A tyrosine on one of the target's helices stands between a small hydrophobic patch and a row of polar side chains, offering both an aromatic ring and a hydroxyl group. The target is an anti-sigma factor from Actinomycetes, possibly a single domain of it, and the binder is an 89-residue helical minibinder.

Target: MRIDQCRDVVELATAYLEDALPPEEARAVEAHLAGCPGCTTYVDQMRRTVRELGSLEDDPLPAEVRTALLEALRDRRRTT

Starting binder: DSLEFFRKQLEKMRELHEETVESIKKDMDPEFAEELVEVKEEAFDEIMEFAEEAEKVLEGKDPETQLKAAKFIFKLWLFANKAAQEKLQ

No binder here has been made or assayed, so all structures and outcomes are computed predictions.

## Position 57

V57, on the binder's second helix, rests against target A68 and L69. What is the predicted binding outcome of V57I?

Improved binding, and this candidate becomes the running best. Isoleucine meets the same two residues, and its extra carbon probably fills the nonpolar space more fully.

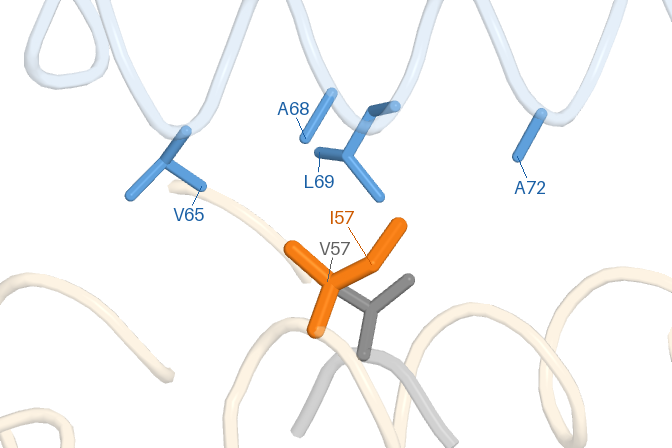
V57I beside target A68 and L69, with the old side chain gray, the new one orange and target residues blue. Each close-up shows one of several predicted models, with close polar atoms joined by dashes; the text goes by what most predictions agree on, which may be fewer bonds.

## Position 74

Binder F74, on the third helix, covers target T49, E52, L53 and L56. Does F74R compromise recognition of the target?

Yes, in the prediction it does. Arginine forms a salt bridge with E52 but leaves the other three, and binder K12 loses its own bridge to E52. The charge seems a poor exchange for hydrophobic coverage.

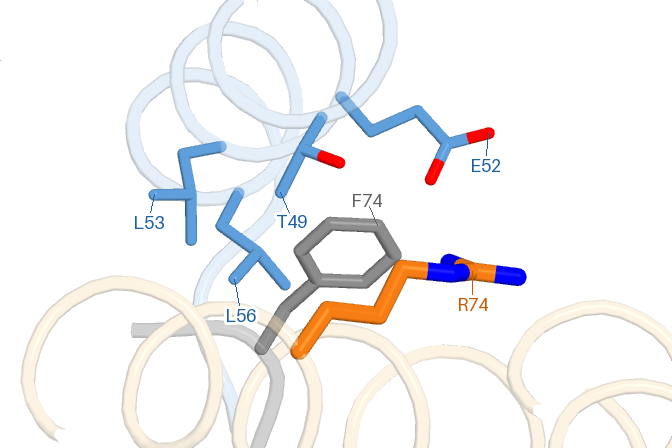
F74R with target T49, E52, L53 and L56.

## Position 85

Binder Q85, late in the third helix, hydrogen-bonds to target Y42 and the backbone of target V10. Could Q85W cost the binder some of its grip?

No, the computed grip stays about as before, and the running best stands. Tryptophan makes no lasting target contact, and the contacts do not explain why losing those bonds costs so little.

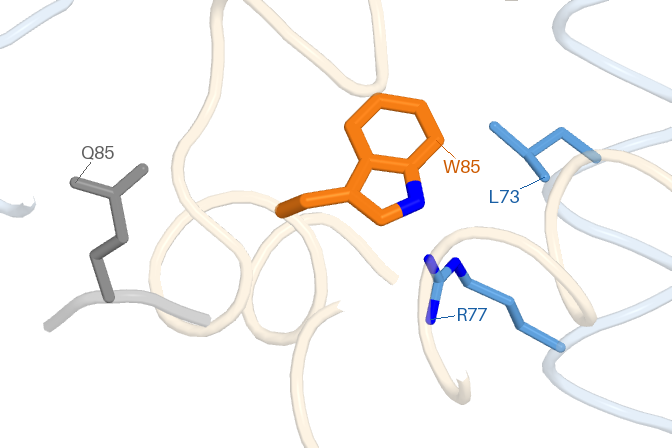
Q85W near target L73 and R77, with the old binder laid onto the new pose.

## Position 64

Binder E64, early in the third helix, lies near the target's acidic loop residues E57 and D59. Is the E64K candidate a weaker or stronger partner?

Stronger, the model suggests, and the substitution is kept. Lysine only grazes E57, so the benefit probably comes from relieving repulsion between like charges.

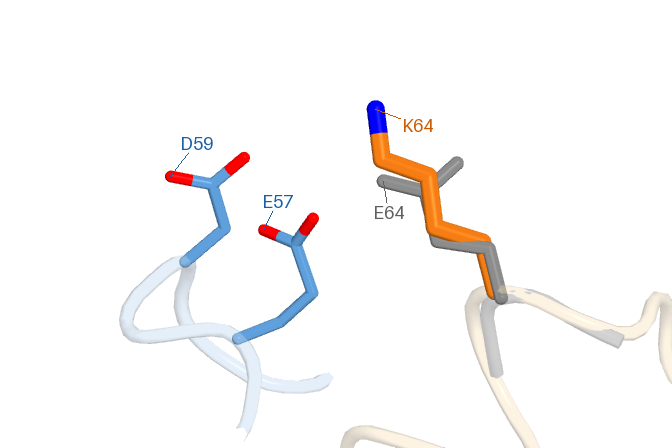
E64K beside target E57 and D59.

## Positions 35, 64 and 72

Binder E35 pairs with target R7, K64 grazes target E57, and F72 nestles among target L61, L69 and L70. Would binding be better or worse after E35D, K64E and F72D?

Far worse, by prediction, with no reliable bound arrangement. Placing a carboxylate among three leucines is the likeliest cause, although the shorter acid at 35 and renewed repulsion at 64 may contribute.

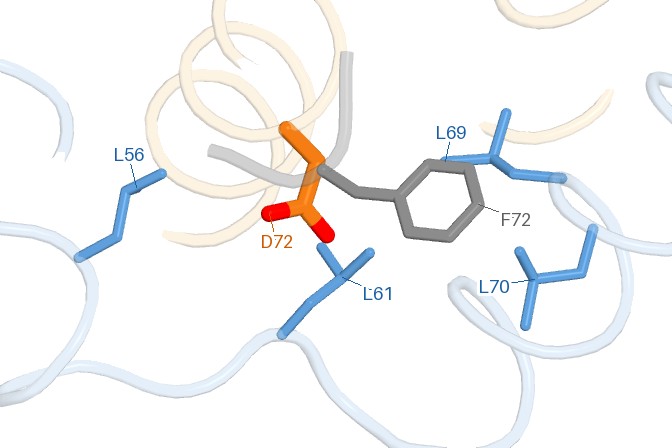
F72D with target L56, L61, L69 and L70.

## Position 40

Binder K40, on the second helix, lies against target Y42 and hydrogen-bonds to it. What would you expect from K40M?

Expect weaker binding. Methionine still touches the tyrosine but has no amino group to donate a hydrogen bond, which may explain the loss.

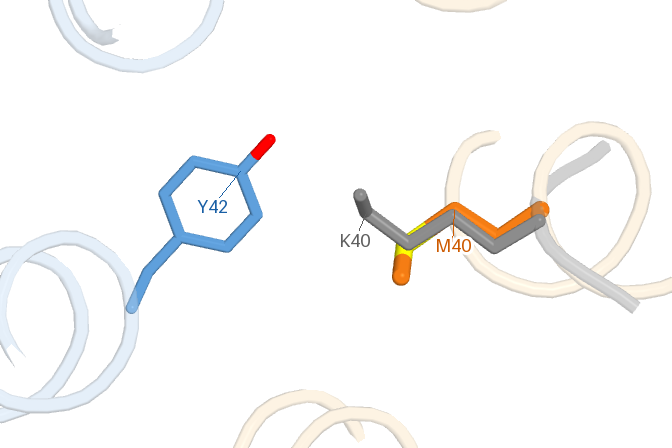
K40M beside target Y42.

## Position 68

Binder K68, on the third helix, touches target loop residues E57, D59 and L61. How does K68Q affect predicted binding?

It is essentially unchanged, and the substitution is not kept. Glutamine retains those neighbours and hydrogen-bonds to the backbone of target D59 and P60, while binder K64 pairs with D59. These gains may offset the lost charge.

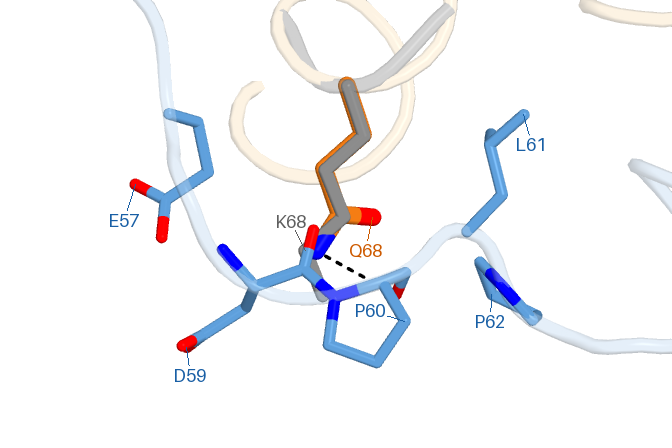
K68Q along target E57, D59, P60 and L61.

## Positions 61, 74 and 77

Binder loop residue K61 leans on target V65, F74 covers the patch around target L53, and W77 touches target T49. Do K61E, F74L and W77Y compromise recognition?

Yes, modelled recognition suffers. Glutamate hardly reaches V65, leucine keeps only T49 and E52, and tyrosine trades T49 for a hydrogen bond to target Q45. Thinner nonpolar packing is a plausible cause, but no single substitution can be blamed.

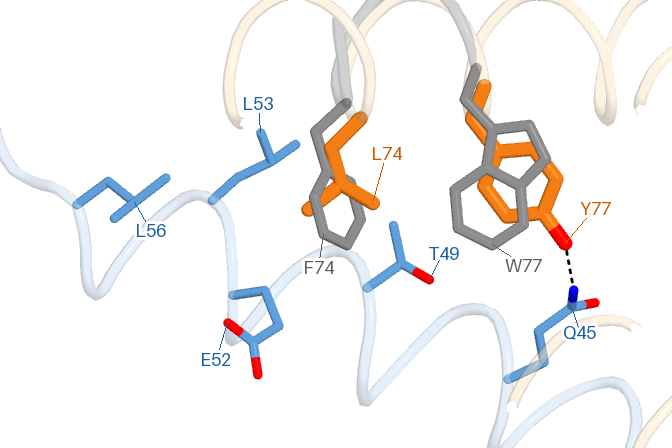
F74L and W77Y with target Q45, T49, E52, L53 and L56.

## Positions 68, 74 and 75

Binder K68 lies along the target's acidic loop, while F74 and K75 both touch target L53. Could K68Q, F74L and K75E loosen the grip?

No, the predicted grip tightens, and all three are carried forward. Q68 hydrogen-bonds to the backbone of target E57, L74 meets target E52 and L53, and E75 stays against L53. Binder S23 also gains a hydrogen bond to target T41. Since K68Q alone was neutral, the other two or the combination probably matter.

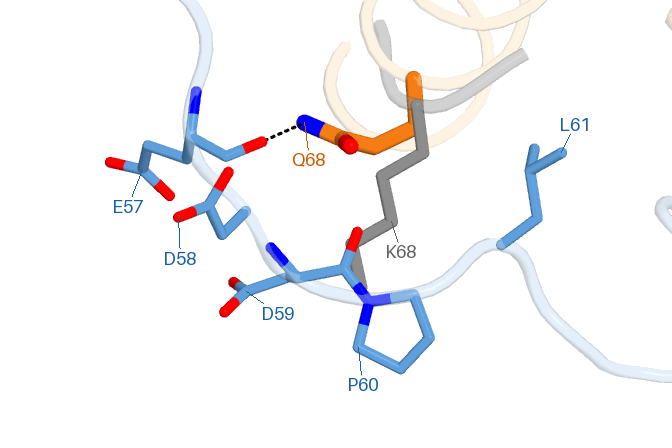
K68Q along the target loop from E57 to L61.

## Position 27

Binder D27, at the end of the first helix, sits against target P37 and G38. Is the D27A candidate a weaker or stronger partner?

Much weaker, it is predicted. Alanine reaches only G38, while binder L16 and T20 lose target Q45 and S23 loses its hydrogen bond. Aspartate may hold the first helix in register, perhaps helped by the partial positive charge at the start of the target's helix.

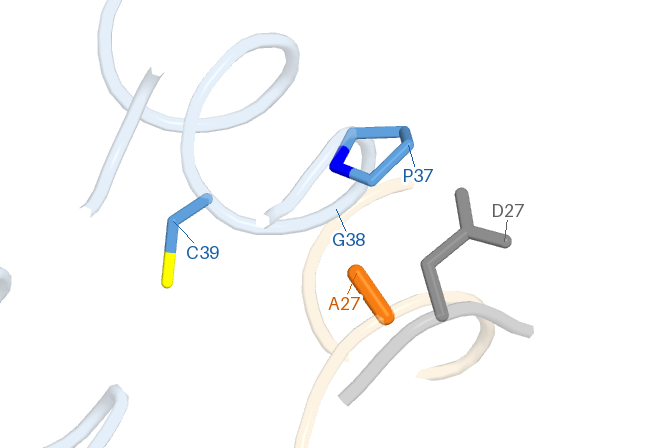
D27A with target P37, G38 and C39.

## Position 68 again

Binder Q68 touches target L61 and bonds to the backbone of target E57. Would binding be better or worse after Q68K?

Neither, it is expected to be similar, so glutamine stays. Lysine contacts target D59 and L61, while binder K64 loses its salt bridge to D59. This reversal suggests that the earlier gain owes more to F74L and K75E, which remain unseparated.

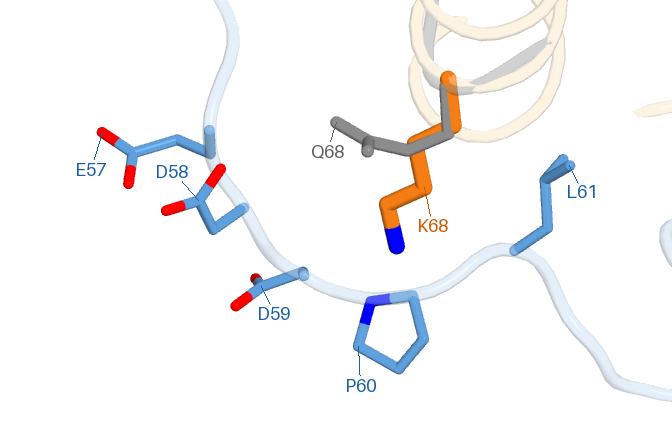
Q68K along the target loop from E57 to L61.

## Positions 36, 69 and 72

Binder L36 touches target V10 and Y42, A69 grazes target L61 and L69, and F72 sits in the target's leucine cluster. What would you expect from L36Y, A69P and F72H?

Expect far weaker binding, with no dependable complex. Proline could disrupt the third helix, histidine brings polarity among leucines, and tyrosine may crowd its site. Any of these could be responsible.

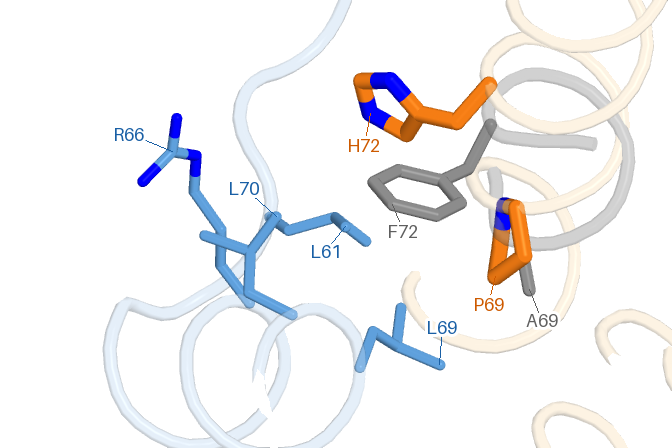
F72H and A69P with target L61, R66, L69 and L70.

## Positions 16, 32 and 49

Binder L16 contacts target Q45 and R48, F32 covers target C6, R7 and V10, and E49 pairs with target R76. What is the predicted outcome of L16F, F32K and E49K?

Severely impaired binding, and the model cannot place the binder with confidence. Both lysines would face arginines, and one replaces a hydrophobic ring. Repulsion is a reasonable guess, though the bulkier F16 may also matter.

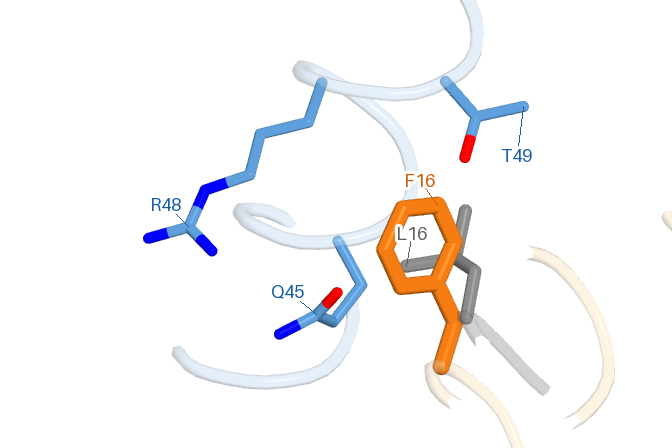
L16F with target Q45, R48 and T49.

## Positions 29, 46 and 49

Binder loop residue D29 brushes target C6. On the second helix, E46 grazes target R76 and E49 forms a salt bridge with it. Do D29Y, E46T and E49G compromise recognition?

Yes, computed recognition falls sharply. Tyrosine reaches target I3, but T46 and G49 scarcely meet R76. Removing two acids near that arginine, and putting flexible glycine in a helix, may together explain the drop.

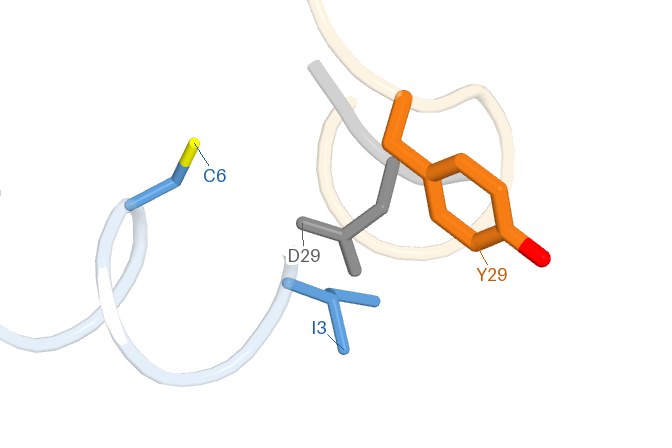
D29Y with target I3 and C6.

## Positions 9 and 79

Binder Q9, on the first helix, hydrogen-bonds to target E52, while F79, on the third, has no consistent target contact. Could Q9E and F79E cost some grip?

No, the modelled grip tightens, and both join the running best. E9 touches target L56 but sits near the like-charged E52, and E79 still makes no lasting contact. Binder N81 gains a hydrogen bond to target Q45, yet the contacts offer no clear explanation.

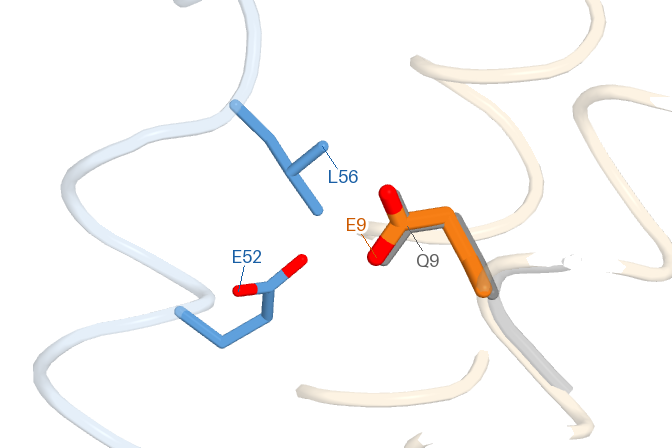
Q9E with target E52 and L56.

## Positions 40 and 50

On the binder's second helix, K40 touches target Y42, and F50 spans target L69, A72, L73 and R76. Is the candidate with K40M and F50T a weaker or stronger partner?

Weaker, according to the model. Methionine stays against Y42, but threonine only skims L73 and R76. Losing the broad ring probably hurts, although K40M was also unfavourable alone.

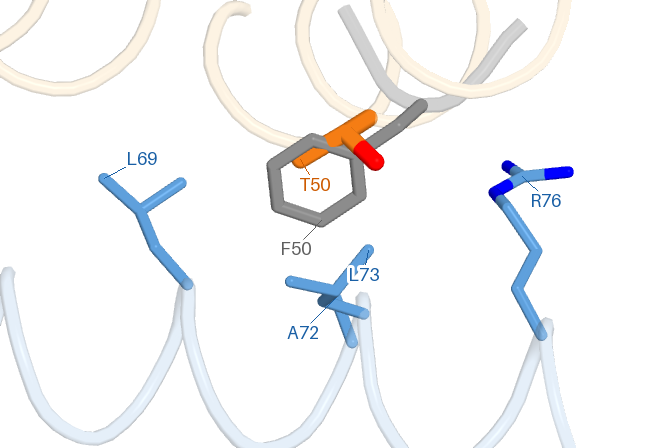
F50T with target L69, A72, L73 and R76.

## Position 36

Binder L36, on the second helix, lies against target V10 and Y42. Would binding be better or worse after L36F?

Worse, the prediction says. Phenylalanine meets the same two residues, so its contacts do not explain the result. The ring may simply be too bulky here.

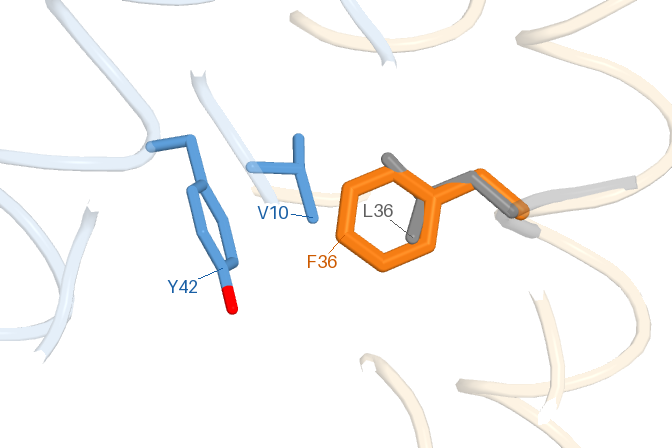
L36F with target V10 and Y42.

## What the target wants

The best design combines Q9E, V57I, E64K, K68Q, F74L, K75E and F79E, and is predicted to bind far better than the start.

Final binder: DSLEFFRKELEKMRELHEETVESIKKDMDPEFAEELVEVKEEAFDEIMEFAEEAEKILEGKDPKTQLQAAKFILELWLEANKAAQEKLQ

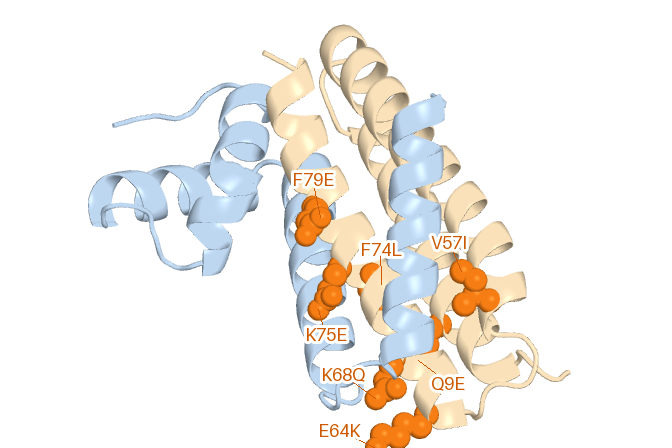
The final complex, with the target pale blue, the binder pale orange and side chains that differ from the start as orange spheres.

The predictions favor hydrophobic side chains facing the target's leucines: isoleucine at binder position 57, phenylalanine at 50 and 72, and leucine or phenylalanine at 74. Around target V10 and Y42, they favor keeping binder F32, L36 and K40, with D27 against target P37. The evidence for binder positions 32, 50 and 72 comes only from combined substitutions.

They also favor complementary charges, with lysine at binder position 64 by the acidic loop and, less certainly, glutamates at 35 and 49 facing target R7 and R76. Binder position 68 accepts lysine or glutamine, and 85 tolerates tryptophan. The binder's glutamates at 9, 75 and 79 are supported only as parts of groups.

The changes to avoid, on these predictions, are alanine at binder position 27, methionine at 40, an aromatic ring at 36 and arginine at 74. Polar residues in the leucine cluster, and proline or glycine within the binder's helices, also look risky.